The starting design is a 90-residue minibinder built on three helices, and it has no well-defined position on its target, a glutaredoxin-like protein from Eumetazoa. Nothing here is measured in a lab: both the structures and the effects judged from their interfaces are computed predictions.

Target: MLLSQKPRLFRQFCSRKFRPVLTLFTKDQCPLCDEAKEALEPYKHRFELQEVDITAPENKVWFERYKYDIPVFHLNGQFLMMHRVNATLLEKHLNRSQ

Starting design: SPFTLEDIKEIIEEMEEELKEELKEKLGEDAAREFEQFLEKRAPRAKEIDKEYEKASSDEEKERLMEEYVQLYRIAHAFATDMLEEKKLQ

The predicted pose of the binder on its target:
Amino acid sequence: MLLSQKPRLFRQFCSRKFRPVLTLFTKDQCPLCDEAKEALEPYKHRFELQEVDITAPENKVWFERYKYDIPVFHLNGQFLMMHRVNATLLEKHLNRSQ
Amino acid sequence: SPFTLEDIKEIIEEMEEELKEELKEKLGEDAAREFEQFLEKRAPRAKEIDKEYEKASSDEEKERLMEEYVQLYRIAHAFATDMLEEKKLQ
């Protein structure tokens, strides 16, 4: 096995075996974020939820980018939707991720 | 799994270093430090998984531990990919 191919093969294996990572950019005291979490409940077994508090000191990049748009959602590191959960869009992408 | 935990750890460490260097090059030291801090928050669980894997008596338990180890990385990879994707939009 060529060493340069090992990470590529590993990433392909992971994308087929594991649930996608849904990232929720959020903060404390965010009613729309609370609503979003409730809307995600029917789907929570189909993804791994990663919450990112944009007000935390380590997340300055996300604070500057999303402070007026939370909640924001990325799927596997790519923007998906913002403000409210779009169930149709979410289901479409979850079905595509194998 | 076609991988052992040792294989997974070696691959993940290499990929994490590559991501850190890419973040530094494209987004600067602050971004690379943010990624490193993200990894550090998860390192205690990664070390626990390693120890639990050594003690595991069943293949099923070992597989679950490897999967959890990989998922810790997938979450970190998503975090780094988000930062890099933001740069492309600007």

Each trial swaps residues in the reference, the best binder so far.

## Trial 1

With leucine in place of Phe3, valine in place of Glu67 and glutamine in place of Leu89, predicted affinity is essentially unchanged. A pose does emerge: Leu3, in the opening loop, meets the target's Leu9, Phe10 and Phe13, while on helix 3 Val67 reaches its Phe13, Lys17 and Phe18, and Gln89 its Arg65. Why this brings no gain is unclear. The start remains the reference.

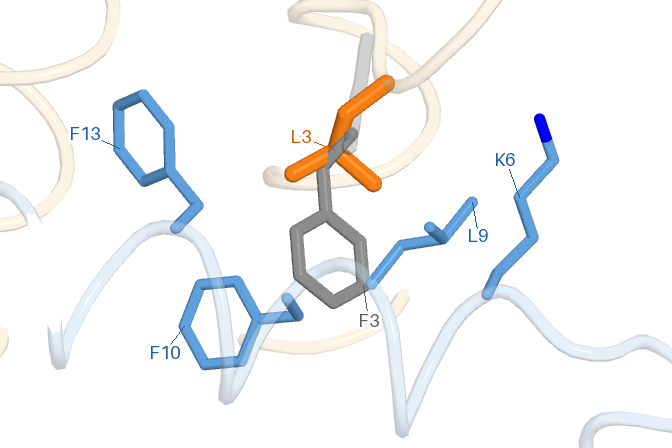
Leucine in place of Phe3 near target Leu9, Phe10 and Phe13, with the old binder overlaid on the new pose (old side chain gray, new orange, target blue). Here and below, any dashes link polar atoms that lie close in one sampled model; the text follows the consensus of the predictions, so the two can differ.

## Trial 2

Phenylalanine in place of Asp7 and tyrosine in place of Glu67 weaken the modelled interaction. Neither version settles onto the target, so no contacts explain why these aromatic rings on helices 1 and 3 fare worse.

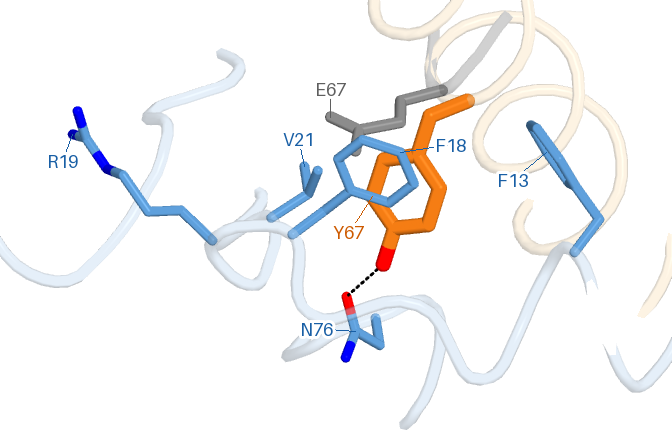
Tyrosine in place of Glu67 near target Phe13 and Phe18, with the old binder overlaid on the new pose.

## Trial 3

Leucine in place of Phe3, with lysine in place of Glu25, is predicted to stabilize the complex. The binder now docks, with Leu3 against the target's greasy Leu9 and Phe13. Lys25, on helix 1, finds no lasting partner. Leucine plausibly fits this patch, but it also appeared in trial 1, so it cannot take sole credit. This becomes the reference.

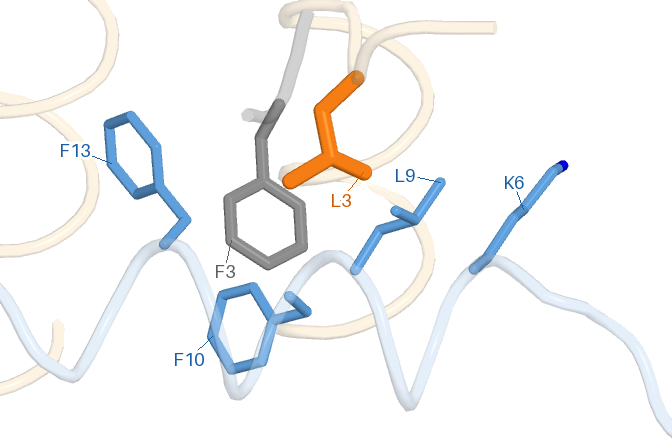
Leucine in place of Phe3 near target Leu9, Phe10 and Phe13.

## Trial 4

Predicted affinity falls sharply with phenylalanine in place of Leu3, leucine in place of Glu34 and lysine in place of Arg74. The defined pose disappears. With it go Leu3's contacts, the hydrogen bond from Glu34 on helix 2 to the target's Val61 backbone, and Arg74's hold on target Phe18 and the Arg19 backbone. Any of the swaps could be responsible.

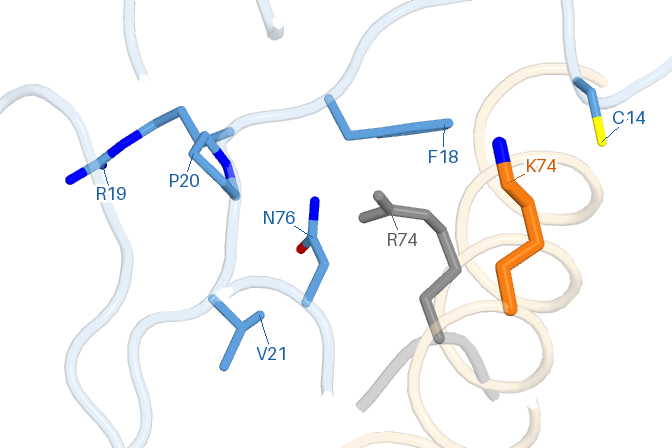
Lysine in place of Arg74 near target Phe18 and Arg19.

## Trial 5

Helix 3 takes lysine in place of Ile75, leucine in place of Met83 and asparagine in place of Glu85, and the modelled interaction gets stronger. Like isoleucine, Lys75 lies against target Val21 and Gln50, but it adds a salt bridge to Glu48 and a backbone hydrogen bond with Gln50. Leu83 keeps target Trp62 while losing Val61, and Asn85 turns a glancing contact into a hydrogen bond with the target's Gly77 backbone. All three swaps enter the reference.

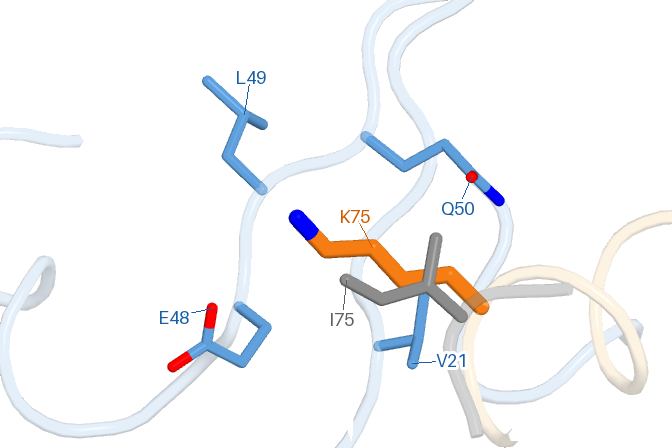
Lysine in place of Ile75 near target Val21, Glu48 and Gln50.

## Trial 6

Aspartate in place of Glu67 and alanine in place of Leu83 are predicted to destabilize the complex greatly. Asp67 trades a salt bridge with target Arg16 for one with Lys17 and loses Phe13, while Ala83 only grazes target Trp62. Both side chains may simply be too short.

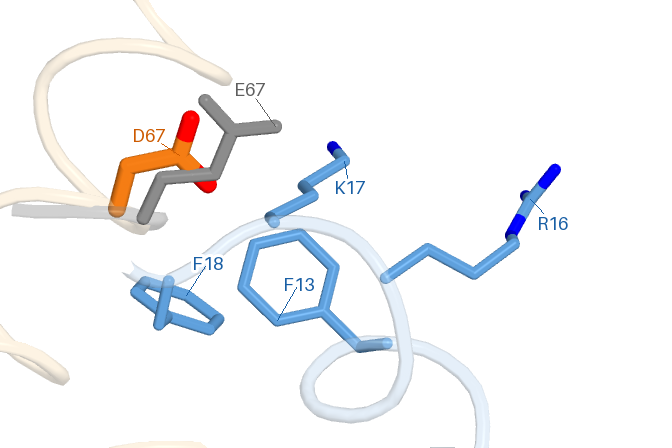
Aspartate in place of Glu67 near target Phe13, Arg16 and Lys17.

## Trial 7

The modelled interaction gets much weaker with leucine in place of Phe38, isoleucine in place of Lys75 and methionine in place of Leu83. On helix 2, Leu38 loses the ring's contact with target Gln50. Uncharged Ile75 cannot pair with target Glu48. Met83 regains target Val61 and makes a backbone hydrogen bond with Arg65, apparently without compensating.

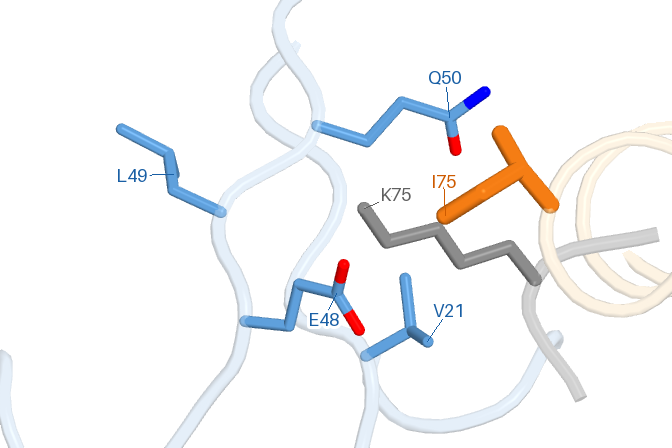
Isoleucine in place of Lys75 near target Glu48 and Gln50.

## Trial 8

With glycine in place of Leu3 and valine in place of Leu89, predicted affinity falls. Glycine has no side chain to cover target Leu9 and Phe13, and the binder's nearby Asp7 loses its salt bridge to target Lys6. Val89 gives up only a faint touch on target Arg65, making position 3 the likelier cause.

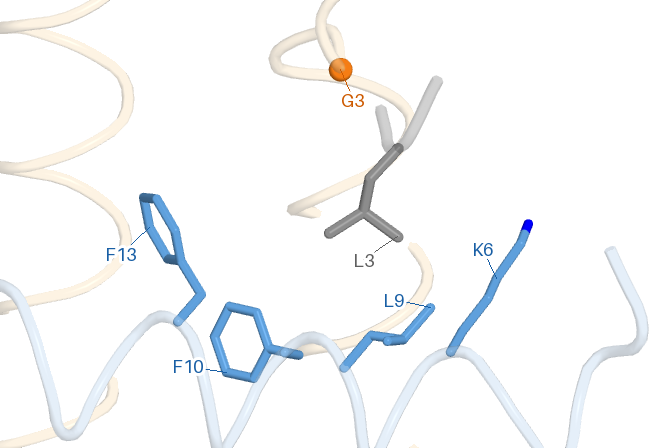
Glycine in place of Leu3 near target Leu9 and Phe13.

## Trial 9

Methionine in place of Gln37, isoleucine in place of Phe38 and arginine in place of Asp82 bring a steep fall in predicted affinity. The helix 2 swaps let go of target Glu58 and Gln50, respectively. Arg82 stays beside target Trp62 but loses Gly77 and the hydrogen bond to His74, which may need a short acceptor such as aspartate.

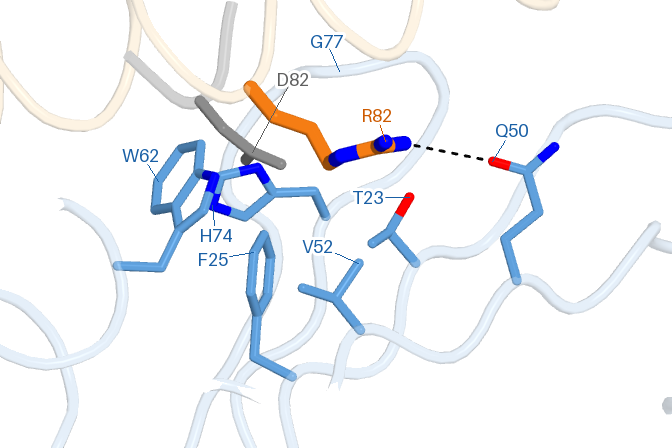
Arginine in place of Asp82 near target Trp62, His74 and Gly77.

## Trial 10

Asparagine in place of Gln71 and alanine in place of Lys75 leave the modelled interaction far weaker. Asn71 touches target Phe18 and Glu48 but lacks glutamine's hydrogen bond to the Arg19 backbone. Ala75 merely brushes target Val21 and Gln50, with no salt bridge. These polar links probably need the longer side chains.

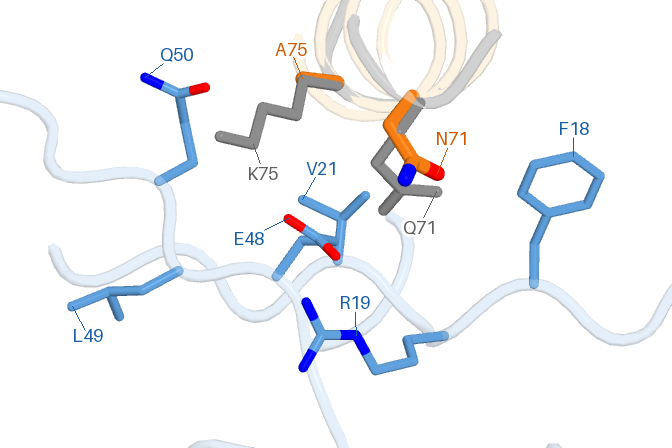
Asparagine in place of Gln71 and alanine in place of Lys75 near target Arg19, Glu48 and Gln50.

## Trial 11

Tyrosine in place of Ile8, with isoleucine in place of Met66, is predicted to destabilize the complex markedly. On helix 1, Tyr8 keeps target Phe13 and hydrogen-bonds to Arg16, but leaves Phe10. Ile66 and the unchanged Leu3 both lose target Phe13. The new bond seems a poor exchange for hydrophobic cover.

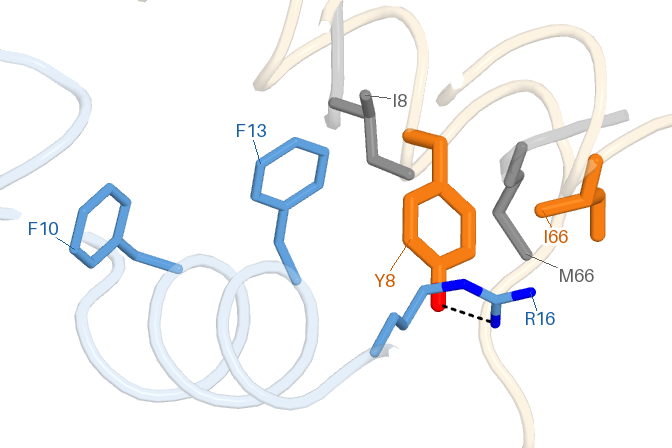
Tyrosine in place of Ile8 and isoleucine in place of Met66 near target Phe10, Phe13 and Arg16.

## Trial 12

With isoleucine in place of Lys75 and methionine in place of Leu89, predicted affinity drops a long way. Ile75 loses target Val21 and Glu48 and hardly reaches Gln50. Met89 forfeits only a marginal contact with target Arg65, so the missing lysine is the more likely explanation.

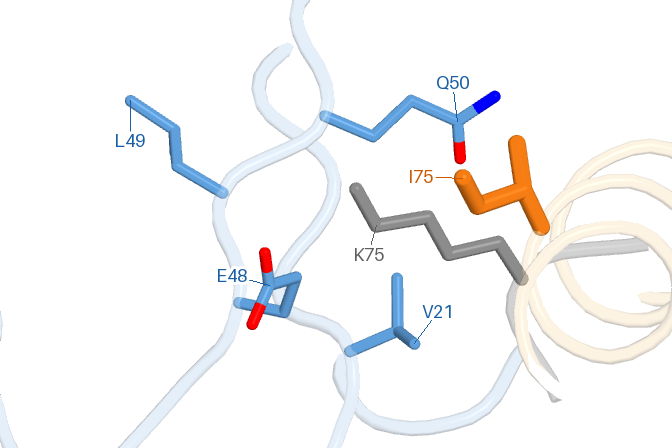
Isoleucine in place of Lys75 near target Val21, Glu48 and Gln50.

## Trial 13

The modelled interaction weakens with tryptophan in place of Ala78 and isoleucine in place of Phe79. Trp78 meets the same target residues as alanine, Val21 and Asn76, and Ile79 sits more firmly against target Gln50 and Val52. However, the binder's Ile12 and Met15 lose target Phe10, suggesting that the reshaped helix 3 shifts the pose.

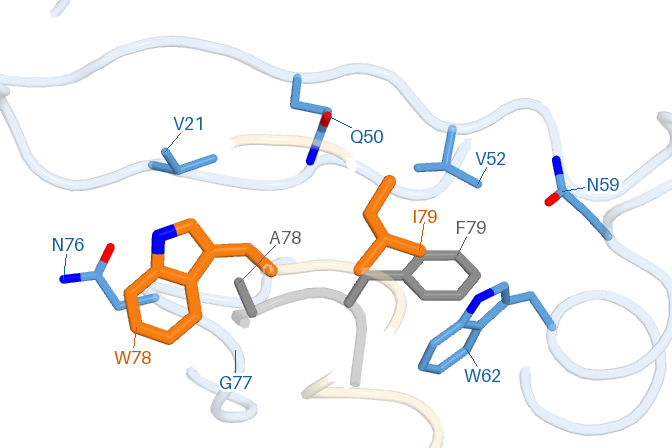
Tryptophan in place of Ala78 and isoleucine in place of Phe79 near target Val21, Val52 and Asn76.

## Trial 14

Methionine in place of Ile11 and lysine in place of Ile12 lower predicted affinity. Met11 keeps target Lys6 and Phe10 and adds Pro7, but Lys12 leaves Phe10, as does the binder's Met15. A charge on this face of helix 1 probably suits the aromatic ring poorly.

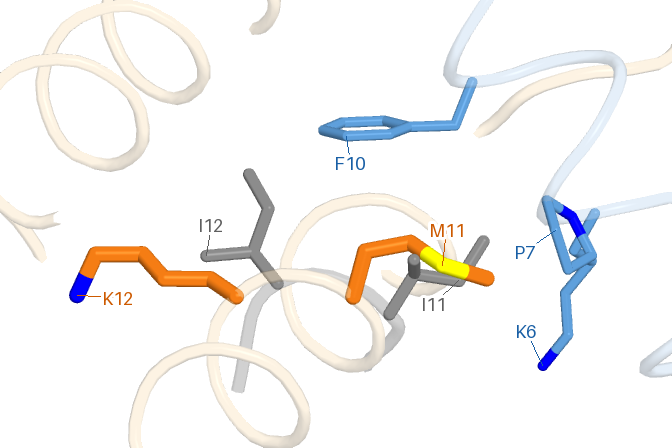
Methionine in place of Ile11 and lysine in place of Ile12 near target Lys6, Pro7 and Phe10.

## Trial 15

Glutamine in place of Val70 and histidine in place of Lys75 are predicted to destabilize the complex. Gln70 hydrogen-bonds to target Arg16 and the Phe13 backbone, but abandons valine's contacts with Cys14 and Phe18. His75 hydrogen-bonds to target Gln50 yet forms no salt bridge with Glu48. Extra hydrogen bonds seem not to replace hydrophobic fit and charge pairing.

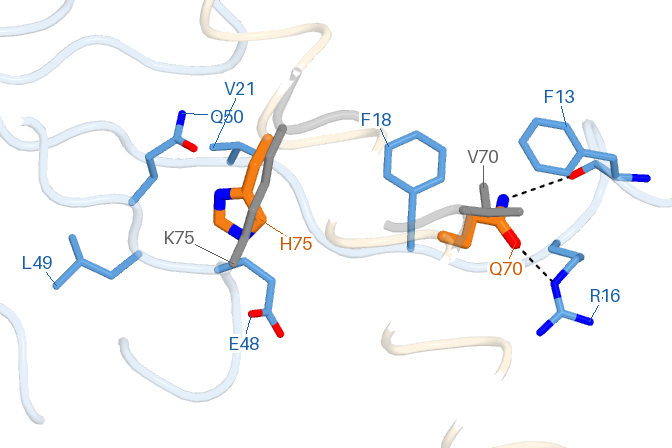
Glutamine in place of Val70 and histidine in place of Lys75 near target Phe13, Phe18, Glu48 and Gln50.

## Trial 16

Predicted affinity falls with valine in place of Leu3, leucine in place of Asp7 and valine in place of Leu83. Val3 retains target Leu9 and Phe13. Leu7 exchanges the salt bridge with target Lys6 for contact with Leu9, and the shorter Val83 scarcely reaches target Trp62. Either loss could matter.

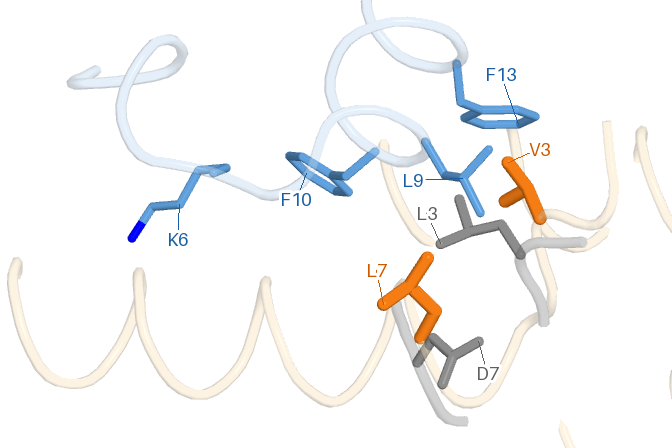
Valine in place of Leu3 and leucine in place of Asp7 near target Lys6, Leu9 and Phe13.

## Trial 17

With alanine in place of Glu34 and alanine in place of Glu86, the modelled interaction gets much stronger. Ala34 still touches target Glu58, perhaps now without repulsion between like charges. Ala86, late in helix 3, stays against target Trp62 and trades a salt bridge with Arg65 for a backbone hydrogen bond. The binder's Phe79 also gains target Val52. The swaps cannot be credited separately, and both join the reference.

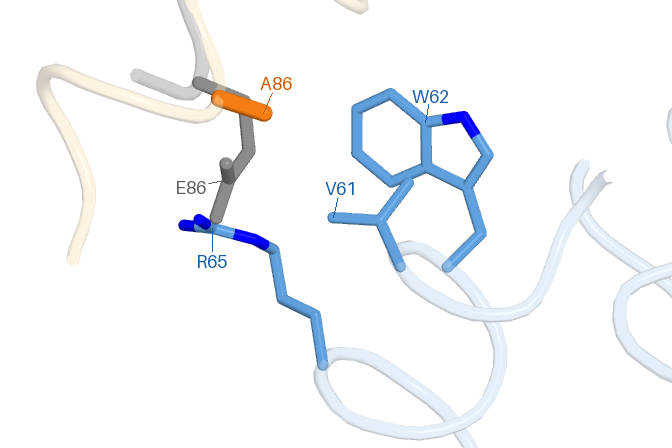
Alanine in place of Glu86 near target Trp62 and Arg65.

## What the predictions favor

The best design carries the swaps from trials 3, 5 and 17. Its modelled interface is well defined, and its predicted affinity is far above the start's.

Final design: SPLTLEDIKEIIEEMEEELKEELKKKLGEDAARAFEQFLEKRAPRAKEIDKEYEKASSDEEKERLMEEYVQLYRKAHAFATDLLNAKKLQ

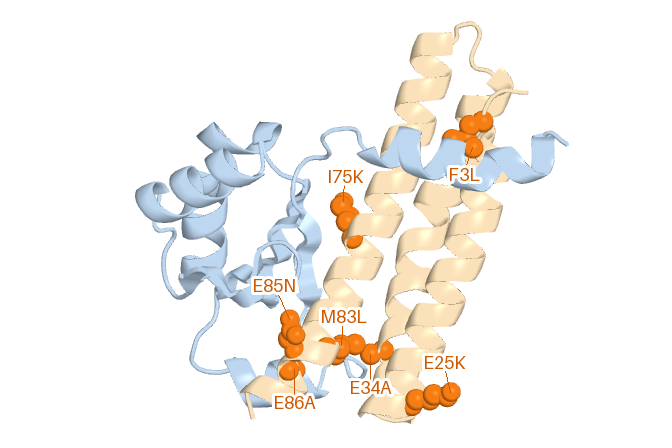
The final complex, target pale blue and binder pale orange, with side chains that differ from the start as orange spheres.

The predictions favor hydrophobic cover for the target's Leu9, Phe10, Phe13 and Phe18, supplied by binder Leu3, Ile8, Ile11, Ile12, Met66 and Val70. Around that patch, binder Asp7 and Glu67 pair with target Lys6 and Arg16, while binder Gln71 and Arg74 reach the target's Arg19 backbone.

Along the target's strands, the clearest preference is binder Lys75 opposite Glu48, with binder Phe38 against Gln50 and Asp82 bonded to His74. Target Trp62 appears to suit a leucine-sized side chain at binder position 83, and small, neutral residues are favored at 34 and 86.

The predictions argue against removing the charge at 75, shortening side chains that reach a partner, adding bulk at 78, or putting polar groups against the target's phenylalanines. Since every trial combines swaps, each single-position preference remains an inference.